# Designing a minibinder against a DJ-1/PfpI domain protein

How does a small helical protein hold a surface that mixes charged side chains, exposed backbone and a few nonpolar groups? Water competes for every polar partner, so charges and hydrogen bonds must be well placed to repay the cost of displacing it. This is the problem posed by a site on the DJ-1/PfpI domain-containing protein from a Puniceicoccaceae bacterium.

Target sequence: MQKTVLIILHPEFEEIEAITPIDLLRRADFQVITASTSNSHSVTSRGAITLRADSLLSDNLDSVFDALVIPGGPGIFNIRSDERIKSMLEEHRAYKKLIACICAAPLLLLDLGYNKDIPMTCHPSVENAFKKRQAVGTLKHENFITSRGAGTAIEFSLSIIEALTDKATASRIAKEVAL

Starting binder, 68 residues: SDDPDDPDSPAGKKERAKYRRKAKLMVERAKELGDPELLRIALAIANGDNSPEARRAFDAKVKEVARQ

Predicted complex (target, then binder):
């Protein structure tokens, strides 16, 4: 069965961290759906790149995906209060689905209290908020993948592929993109 | 006008279908957790219980599991 992945696009998202998993996960033959957190399918990144999301977040609230992927960027600080994202994260944890957050996005997991028991990595600019922090590029613990930022976006995406399929598939995609 | 608690309305049919899908997924999770109360609630909804009480109990248990 084809794996389903929701990638959340919020205003001022980090474009390397969003586009890398979109590209790599689609190479792995996943059904990747991008969802805008605003009322528009058009979402502008921190670098002034405008992407057209496949859907709105509001259209995806009734679905359980095999993975949620949240790119970072300064826009994370604006969506920390978004109850829809909070609720989706809680639901996907309850169903033991993969949750992958990069850069500042792990703050959303911190806000839910998950760092109490789950070791995480994050962007250095927010690292002091994380009591159970590991200073690594990408970290998988249970159903959570966290990663530092744009410079680790490829390893973040490959970790998601490995978690949803196997190491051989992740290695094939790494070779395909000339890693 | 469109009442999700009315099982014959379009919203009610959509709400029932949503809970049945989610409950079927939660049956497997409840077995993995060894949680007989969650299993009972999830099975009831998966087998057609569309009462507001069953939905509230299901939502409460899902939120509880999310904190574990």
């Amino acid at each position: 069965m084809q794996k389903t992945v929701l990638i959340i696009l919020h205003p001022e998202f980090e474009e390397i961290e969003a586009i890398t998993p979109i590209d790599l996960l689609r190479r792995a033959d996943f059904q990747v759906i991008t969802a805008s957190t605003s009322n528009s399918h058009s979402v502008t990144s921190r670098g002034a790149i405008t992407l057209r999301a496949d859907s709105l977040l509001s259209d995806n609230l009734d679905s359980v995906f095999d993975a949620l992927v949240i790119p970072g960027g300064p826009g994370i600080f604006n969506i920390r209060s978004d109850e829809r994202i909070k609720s989706m994260l809680e639901e996907h944890r309850a169903y033991k689905k993969l949750i992958a957050c990069i850069c500042a996005a792990p703050l959303l997991l911190l806000d839910l209290g998950y760092n109490k028991d789950i070791p995480m990595t994050c962007h250095p600019s927010v690292e002091n908020a994380f009591k159970k922090r590991q200073a690594v590029g990408t970290l998988k613990h249970e159903n959570f993948i966290t990663s530092r930022g744009a410079g680790t976006a490829i390893e973040f995406s490959l970790s998601i592929i490995e978690a949803l399929t196997d190491k051989a598939t992740a290695s094939r995609i790494a070779k395909e993109v000339a890693l | 006008s469109d009442d999700p608690d009315d099982p014959d309305s379009p919203a009610g049919k959509k709400e029932r279908a949503k809970y049945r899908r989610k409950a079927k997924l939660m049956v497997e999770r409840a077995k993995e957790l060894g949680d007989p109360e969650l299993l009972r609630i999830a099975l009831a909804i998966a087998n057609g219980d569309n009462s507001p009480e069953a939905r509230r109990a299901f939502d409460a248990k899902v939120k509880e599991v999310a904190r574990q």

All structures and binding outcomes here come from a structure prediction model and are not measurements.

The target offers E90, E91, R93, A94, Y95 and Y114 on helices, and L61, D62, V64 and K96 on loops. The binder meets the site with helix 1, helix 3 and its tail. Each round mutates the incumbent, the best design so far, and is compared with it.

## The binder's loops and the end of helix 3

Round 1. What happens with D8N, in the binder's N-terminal loop?

Prediction: the mutation is expected to reduce affinity sharply. D8 has no stable contact with the target, yet with asparagine the model cannot place the binder reliably. The charge may matter to the binder's own structure, but the contacts offer no explanation. D8 stays.

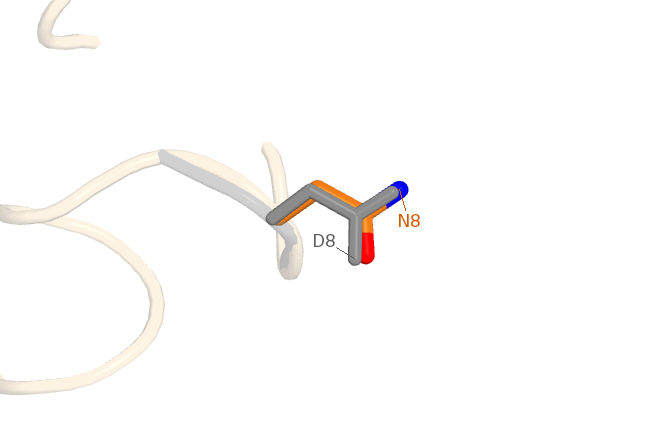
D8N laid onto the earlier pose, with the old side chain gray and the new one orange; target residues, blue in these close-ups, are too distant to appear. Only one of the repeated predictions is pictured each time, with dashes for its possible hydrogen bonds; a bond that most other predictions lack is treated as absent in the text.

Round 2. What about D49E in a binder loop, together with A66G in helix 3?

Prediction: the pair scores far above the starting design and becomes the incumbent. Neither residue at 49 holds a steady contact. A66 rests against target E90 and makes a backbone hydrogen bond to R93, whereas G66 makes one to Y114. Binder R67 gains a salt bridge to E90, and binder K22 loses its packing against E91. Glycine may let the helix end settle differently, though the two mutations share the credit.

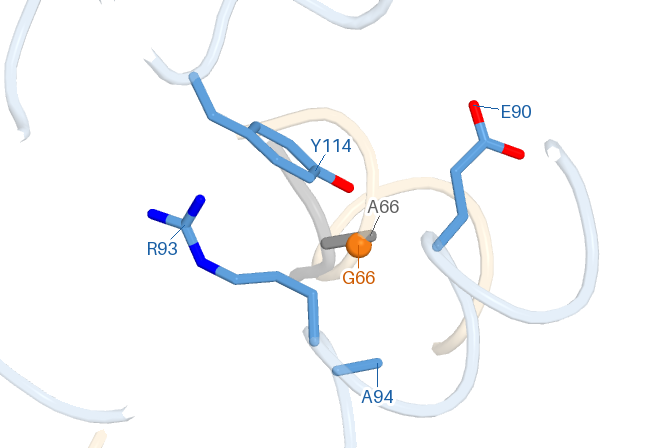
A66G with target E90, R93, A94 and Y114.

## Helix 1 and helix 3 around target A94 and Y95

Round 3. How does K22S, in helix 1, fare?

Prediction: the binder is far less likely to bind, by the model. K22 lies along target D62 and V64, forms a salt bridge with E91 and has a backbone hydrogen bond with Y95. Serine yields no dependable complex, probably because it has neither the reach nor the charge. K22 stays.

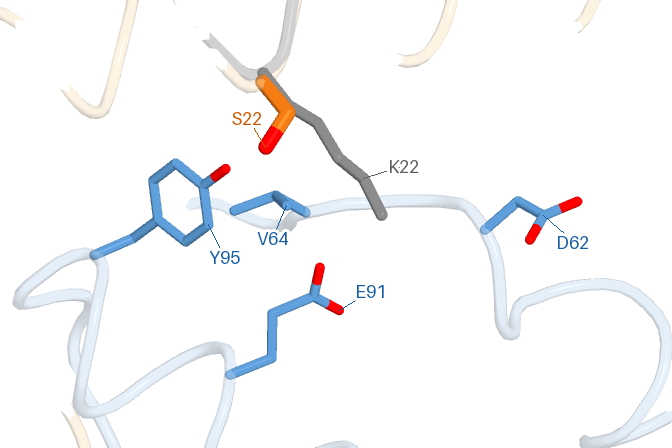
K22S laid onto the earlier pose, with target D62, V64, E91 and Y95.

Round 4. And G66I, back in helix 3?

Prediction: the mutation is predicted to be severely damaging. G66 hydrogen-bonds to target Y114 through the backbone, while the isoleucine variant has no trustworthy pose. A bulky, branched side chain may crowd the helix end or restrict its shape. Glycine is retained.

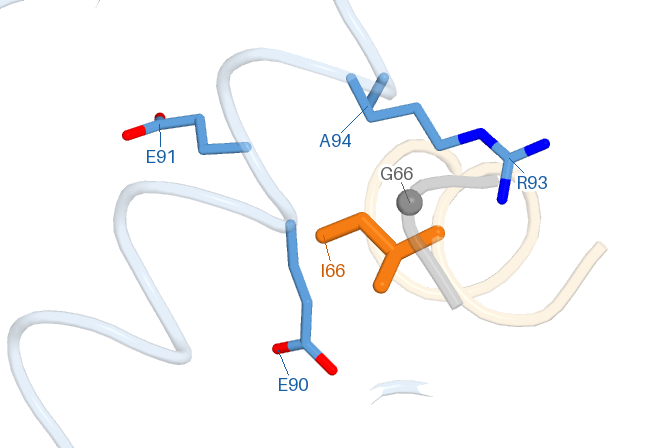
G66I with target E90, E91, R93 and A94.

Round 5. What comes of F58Y with V65I, both in helix 3?

Prediction: predicted binding is essentially unchanged. F58 only grazes target Y95, and tyrosine adds a hydrogen bond to it. I65 sits against A94, as valine does. The new bond may merely replace one with water, or the mutations may offset each other. Neither is carried forward.

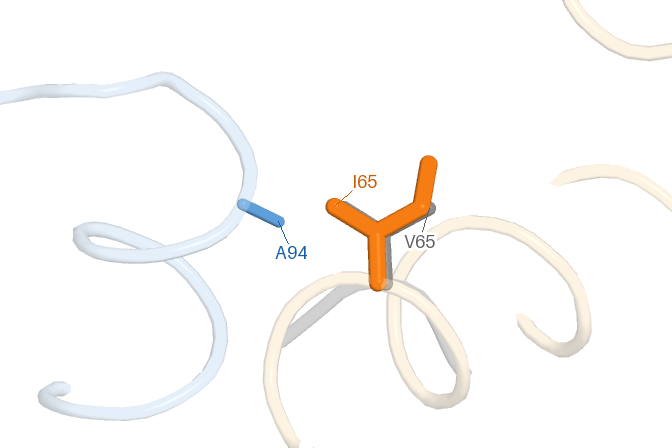
V65I with target A94.

Round 6. What does V65L do on its own?

Prediction: it is expected to enhance affinity, and it joins the incumbent. Leucine keeps the contact with target A94, while binder M26 loses its own contact there. Leucine generally suits a helix better than valine and may cover the alanine's methyl group more snugly.

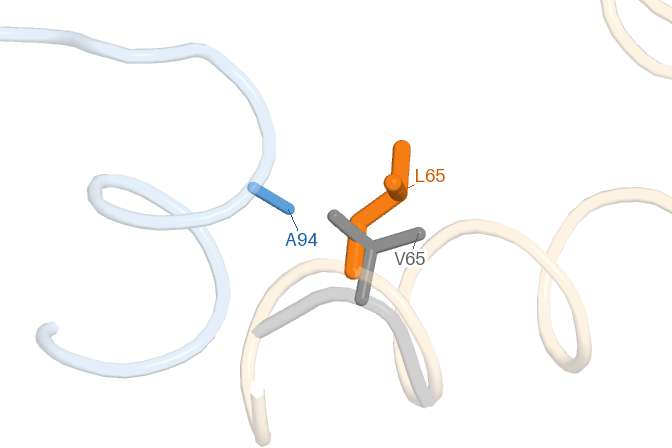
V65L with target A94.

Round 7. What follows from R29H in helix 1?

Prediction: the variant scores below the incumbent. R29 hydrogen-bonds to the backbone of target A94 and lies against Y95 and K96, despite K96's like charge. Histidine bonds to the Y95 backbone instead and touches only that residue. Arginine's reach seems worth more than relief from the repulsion, and R29 stays.

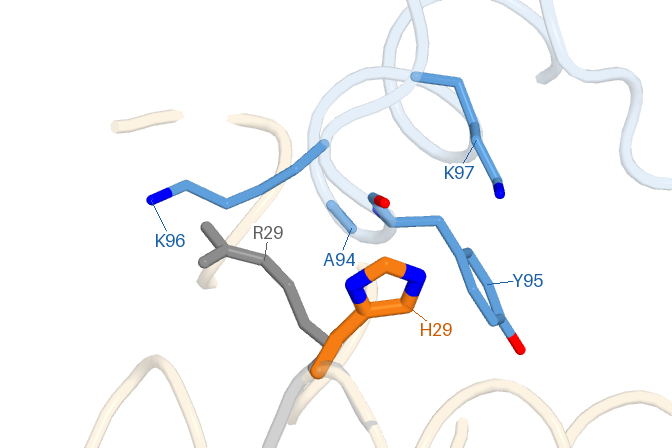
R29H with target A94, Y95, K96 and K97.

Round 8. How about R29L in helix 1, combined with F58K in helix 3?

Prediction: predicted binding is greatly reduced, and no convincing arrangement emerges. Leucine cannot supply arginine's side-chain hydrogen bond to target A94. Lysine replaces a ring that only brushes Y95 but may support the binder's fold. Either could be responsible, and both are dropped.

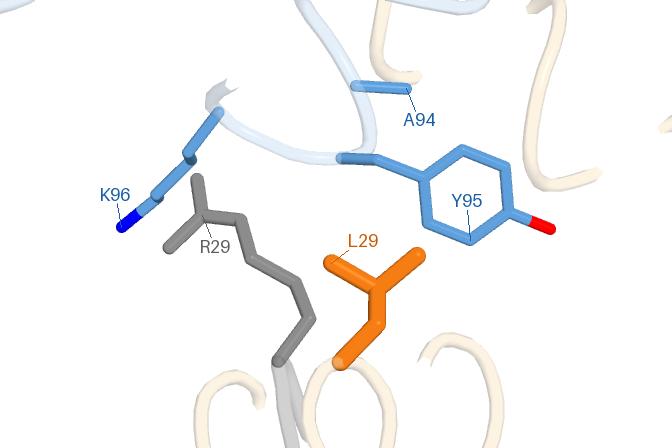
R29L with target A94, Y95 and K96.

## The loop before helix 3, and helix 3 itself

Round 9. What is the effect of N50Y, in this binder loop?

Prediction: the mutation is predicted to be advantageous and is carried forward. Neither asparagine nor tyrosine has a lasting contact with the target, so the interface does not account for the gain. An effect on the loop's shape is possible.

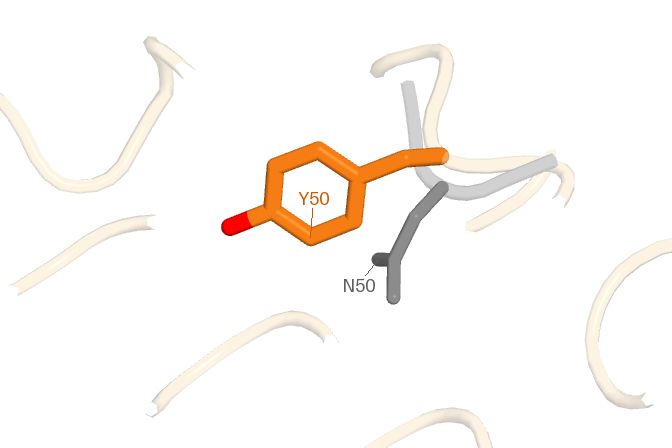
N50Y, with no target residue near enough to be drawn.

Round 10. What if helix 3 takes L65R?

Prediction: it scores far below the incumbent. Arginine still lies against target A94, but a methyl group offers nothing to compensate a charge. Valine, isoleucine and leucine are all nonpolar, which probably suits this spot better. L65 stays.

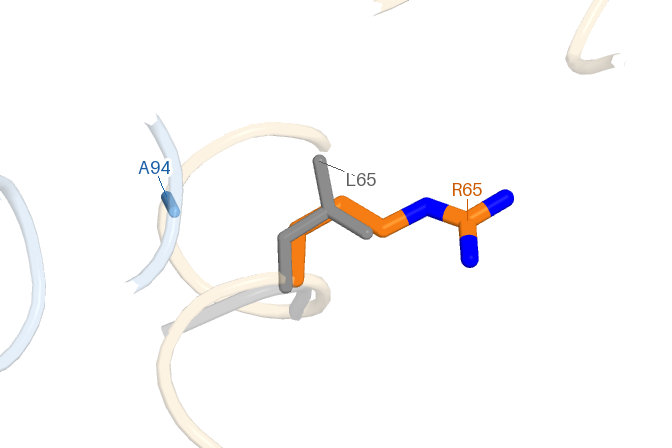
L65R with target A94.

Round 11. And V62L, one turn earlier in the same helix?

Prediction: the design is less likely to bind, by the model. Binder V62 skims target A94 and Y95, whereas leucine presses against Y95. The firmer contact brings no benefit, perhaps because the extra bulk disturbs neighboring side chains. Valine is kept.

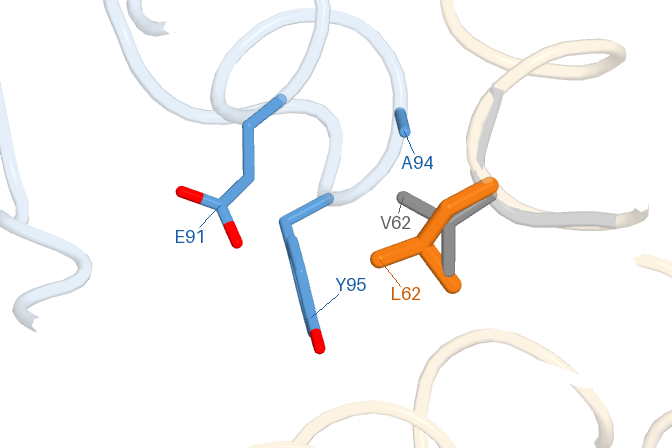
V62L with target E91, A94 and Y95.

## Helix 1 and the binder's C-terminal end

Round 12. What results from K22M in helix 1 alongside G66I in helix 3?

Prediction: the pair is expected to reduce affinity greatly, and the model settles on no reliable pose. Methionine approaches lysine's length but cannot form its salt bridge to target E91, and isoleucine replaces the glycine that bonds to Y114. G66I alone is already very costly in round 4, so this says little about methionine. The incumbent stands.

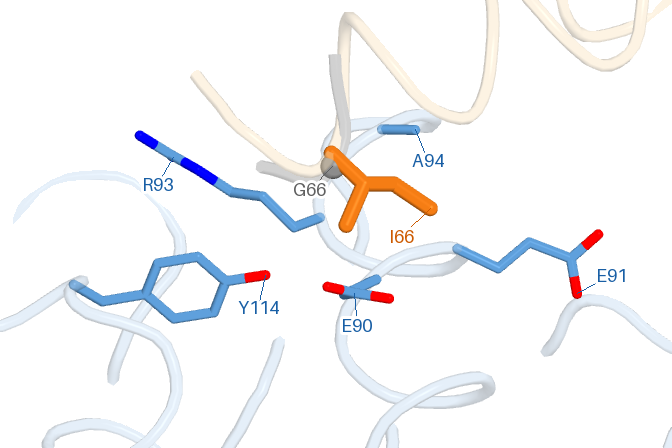
G66I laid onto the earlier pose, with target E90, E91, R93, A94 and Y114.

Round 13. How does K22Q fare with Q68L at the binder's tip?

Prediction: predicted binding is much reduced. Glutamine at 22 still touches target V64 and Y95, but the D62 contact, the E91 salt bridge and the Y95 hydrogen bond are gone. L68 makes a backbone hydrogen bond to R93, which Q68 hardly reaches, and binder V62 now leans on Y95. Losing lysine's charge is a plausible cause, consistent with K22S, although it is not isolated here. Neither mutation is kept.

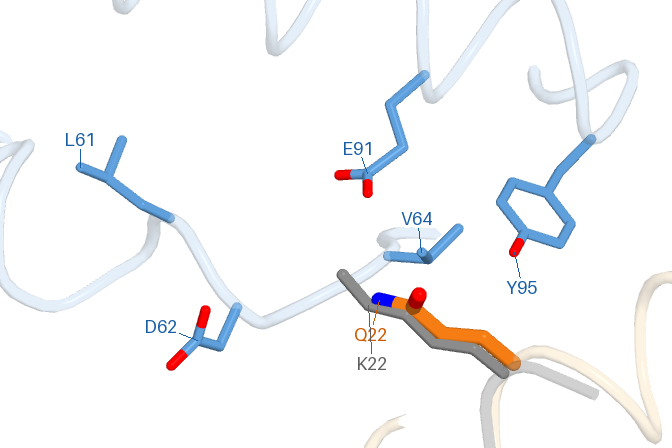
K22Q with target L61, D62, V64, E91 and Y95.

Round 14. What does K18G do to helix 1?

Prediction: it is predicted to be damaging. K18 rests against target D62 and forms a salt bridge with it, while glycine scarcely reaches it. Binder K22 gains a hydrogen bond to the L61 backbone and contacts with S63 and E91, apparently too little to compensate. Glycine may also loosen the helix. K18 stays.

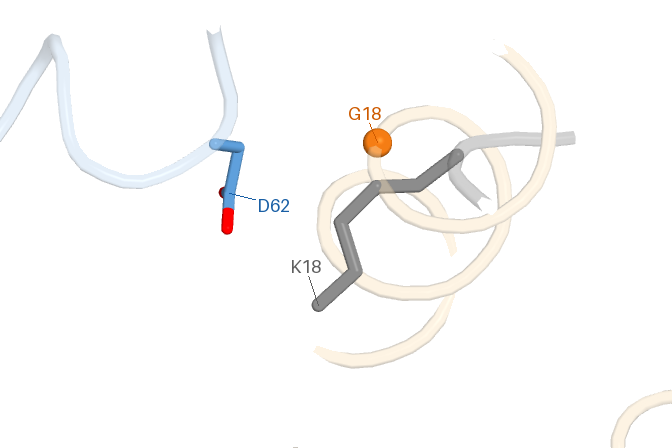
K18G with target D62.

Round 15. What about R29K in helix 1 with L65N in helix 3?

Prediction: the variant scores far below the incumbent, and its placement is uncertain. Lysine keeps the charge but lacks the guanidinium group with which arginine can bond to the target's A94 backbone. Asparagine puts a polar group where leucine covers A94's side chain. Their separate effects are unknown, and both are discarded.

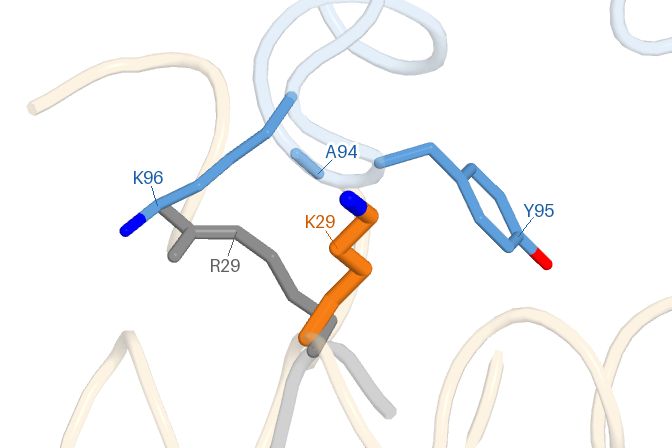
R29K with target A94, Y95 and K96.

## What this target wants from a binder

The best design is the incumbent from round 9, carrying D49E, N50Y, V65L and A66G. It scores far above the start, and its interface is predicted with confidence.

Final sequence: SDDPDDPDSPAGKKERAKYRRKAKLMVERAKELGDPELLRIALAIANGEYSPEARRAFDAKVKELGRQ

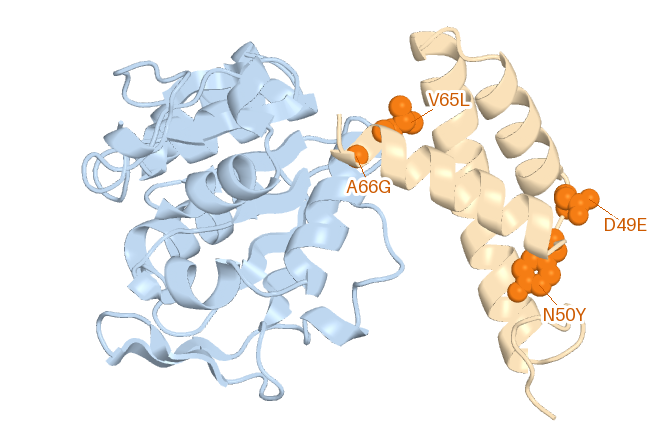
The final complex, with the target pale blue, the binder pale orange and the side chains that differ from the start as orange spheres.

On helix 1, the predictions favor lysines at 18 and 22, paired with target D62 and E91, and arginine at 29, reaching the A94 backbone. Between them, binder L25 covers target V64 and Y95, and M26 meets Y95, though neither is tested by mutation.

On helix 3, they favor a nonpolar residue at 65, preferably leucine, against target A94, and glycine at 66, bonded to Y114. Away from the interface, they favor keeping D8 and adopting Y50, for reasons the contacts do not reveal.

They disfavor shortening or neutralizing the basic residues of helix 1, placing a charge at 65, and adding bulk at binder positions 62 or 66. An extra contact alone does not ensure better predicted binding.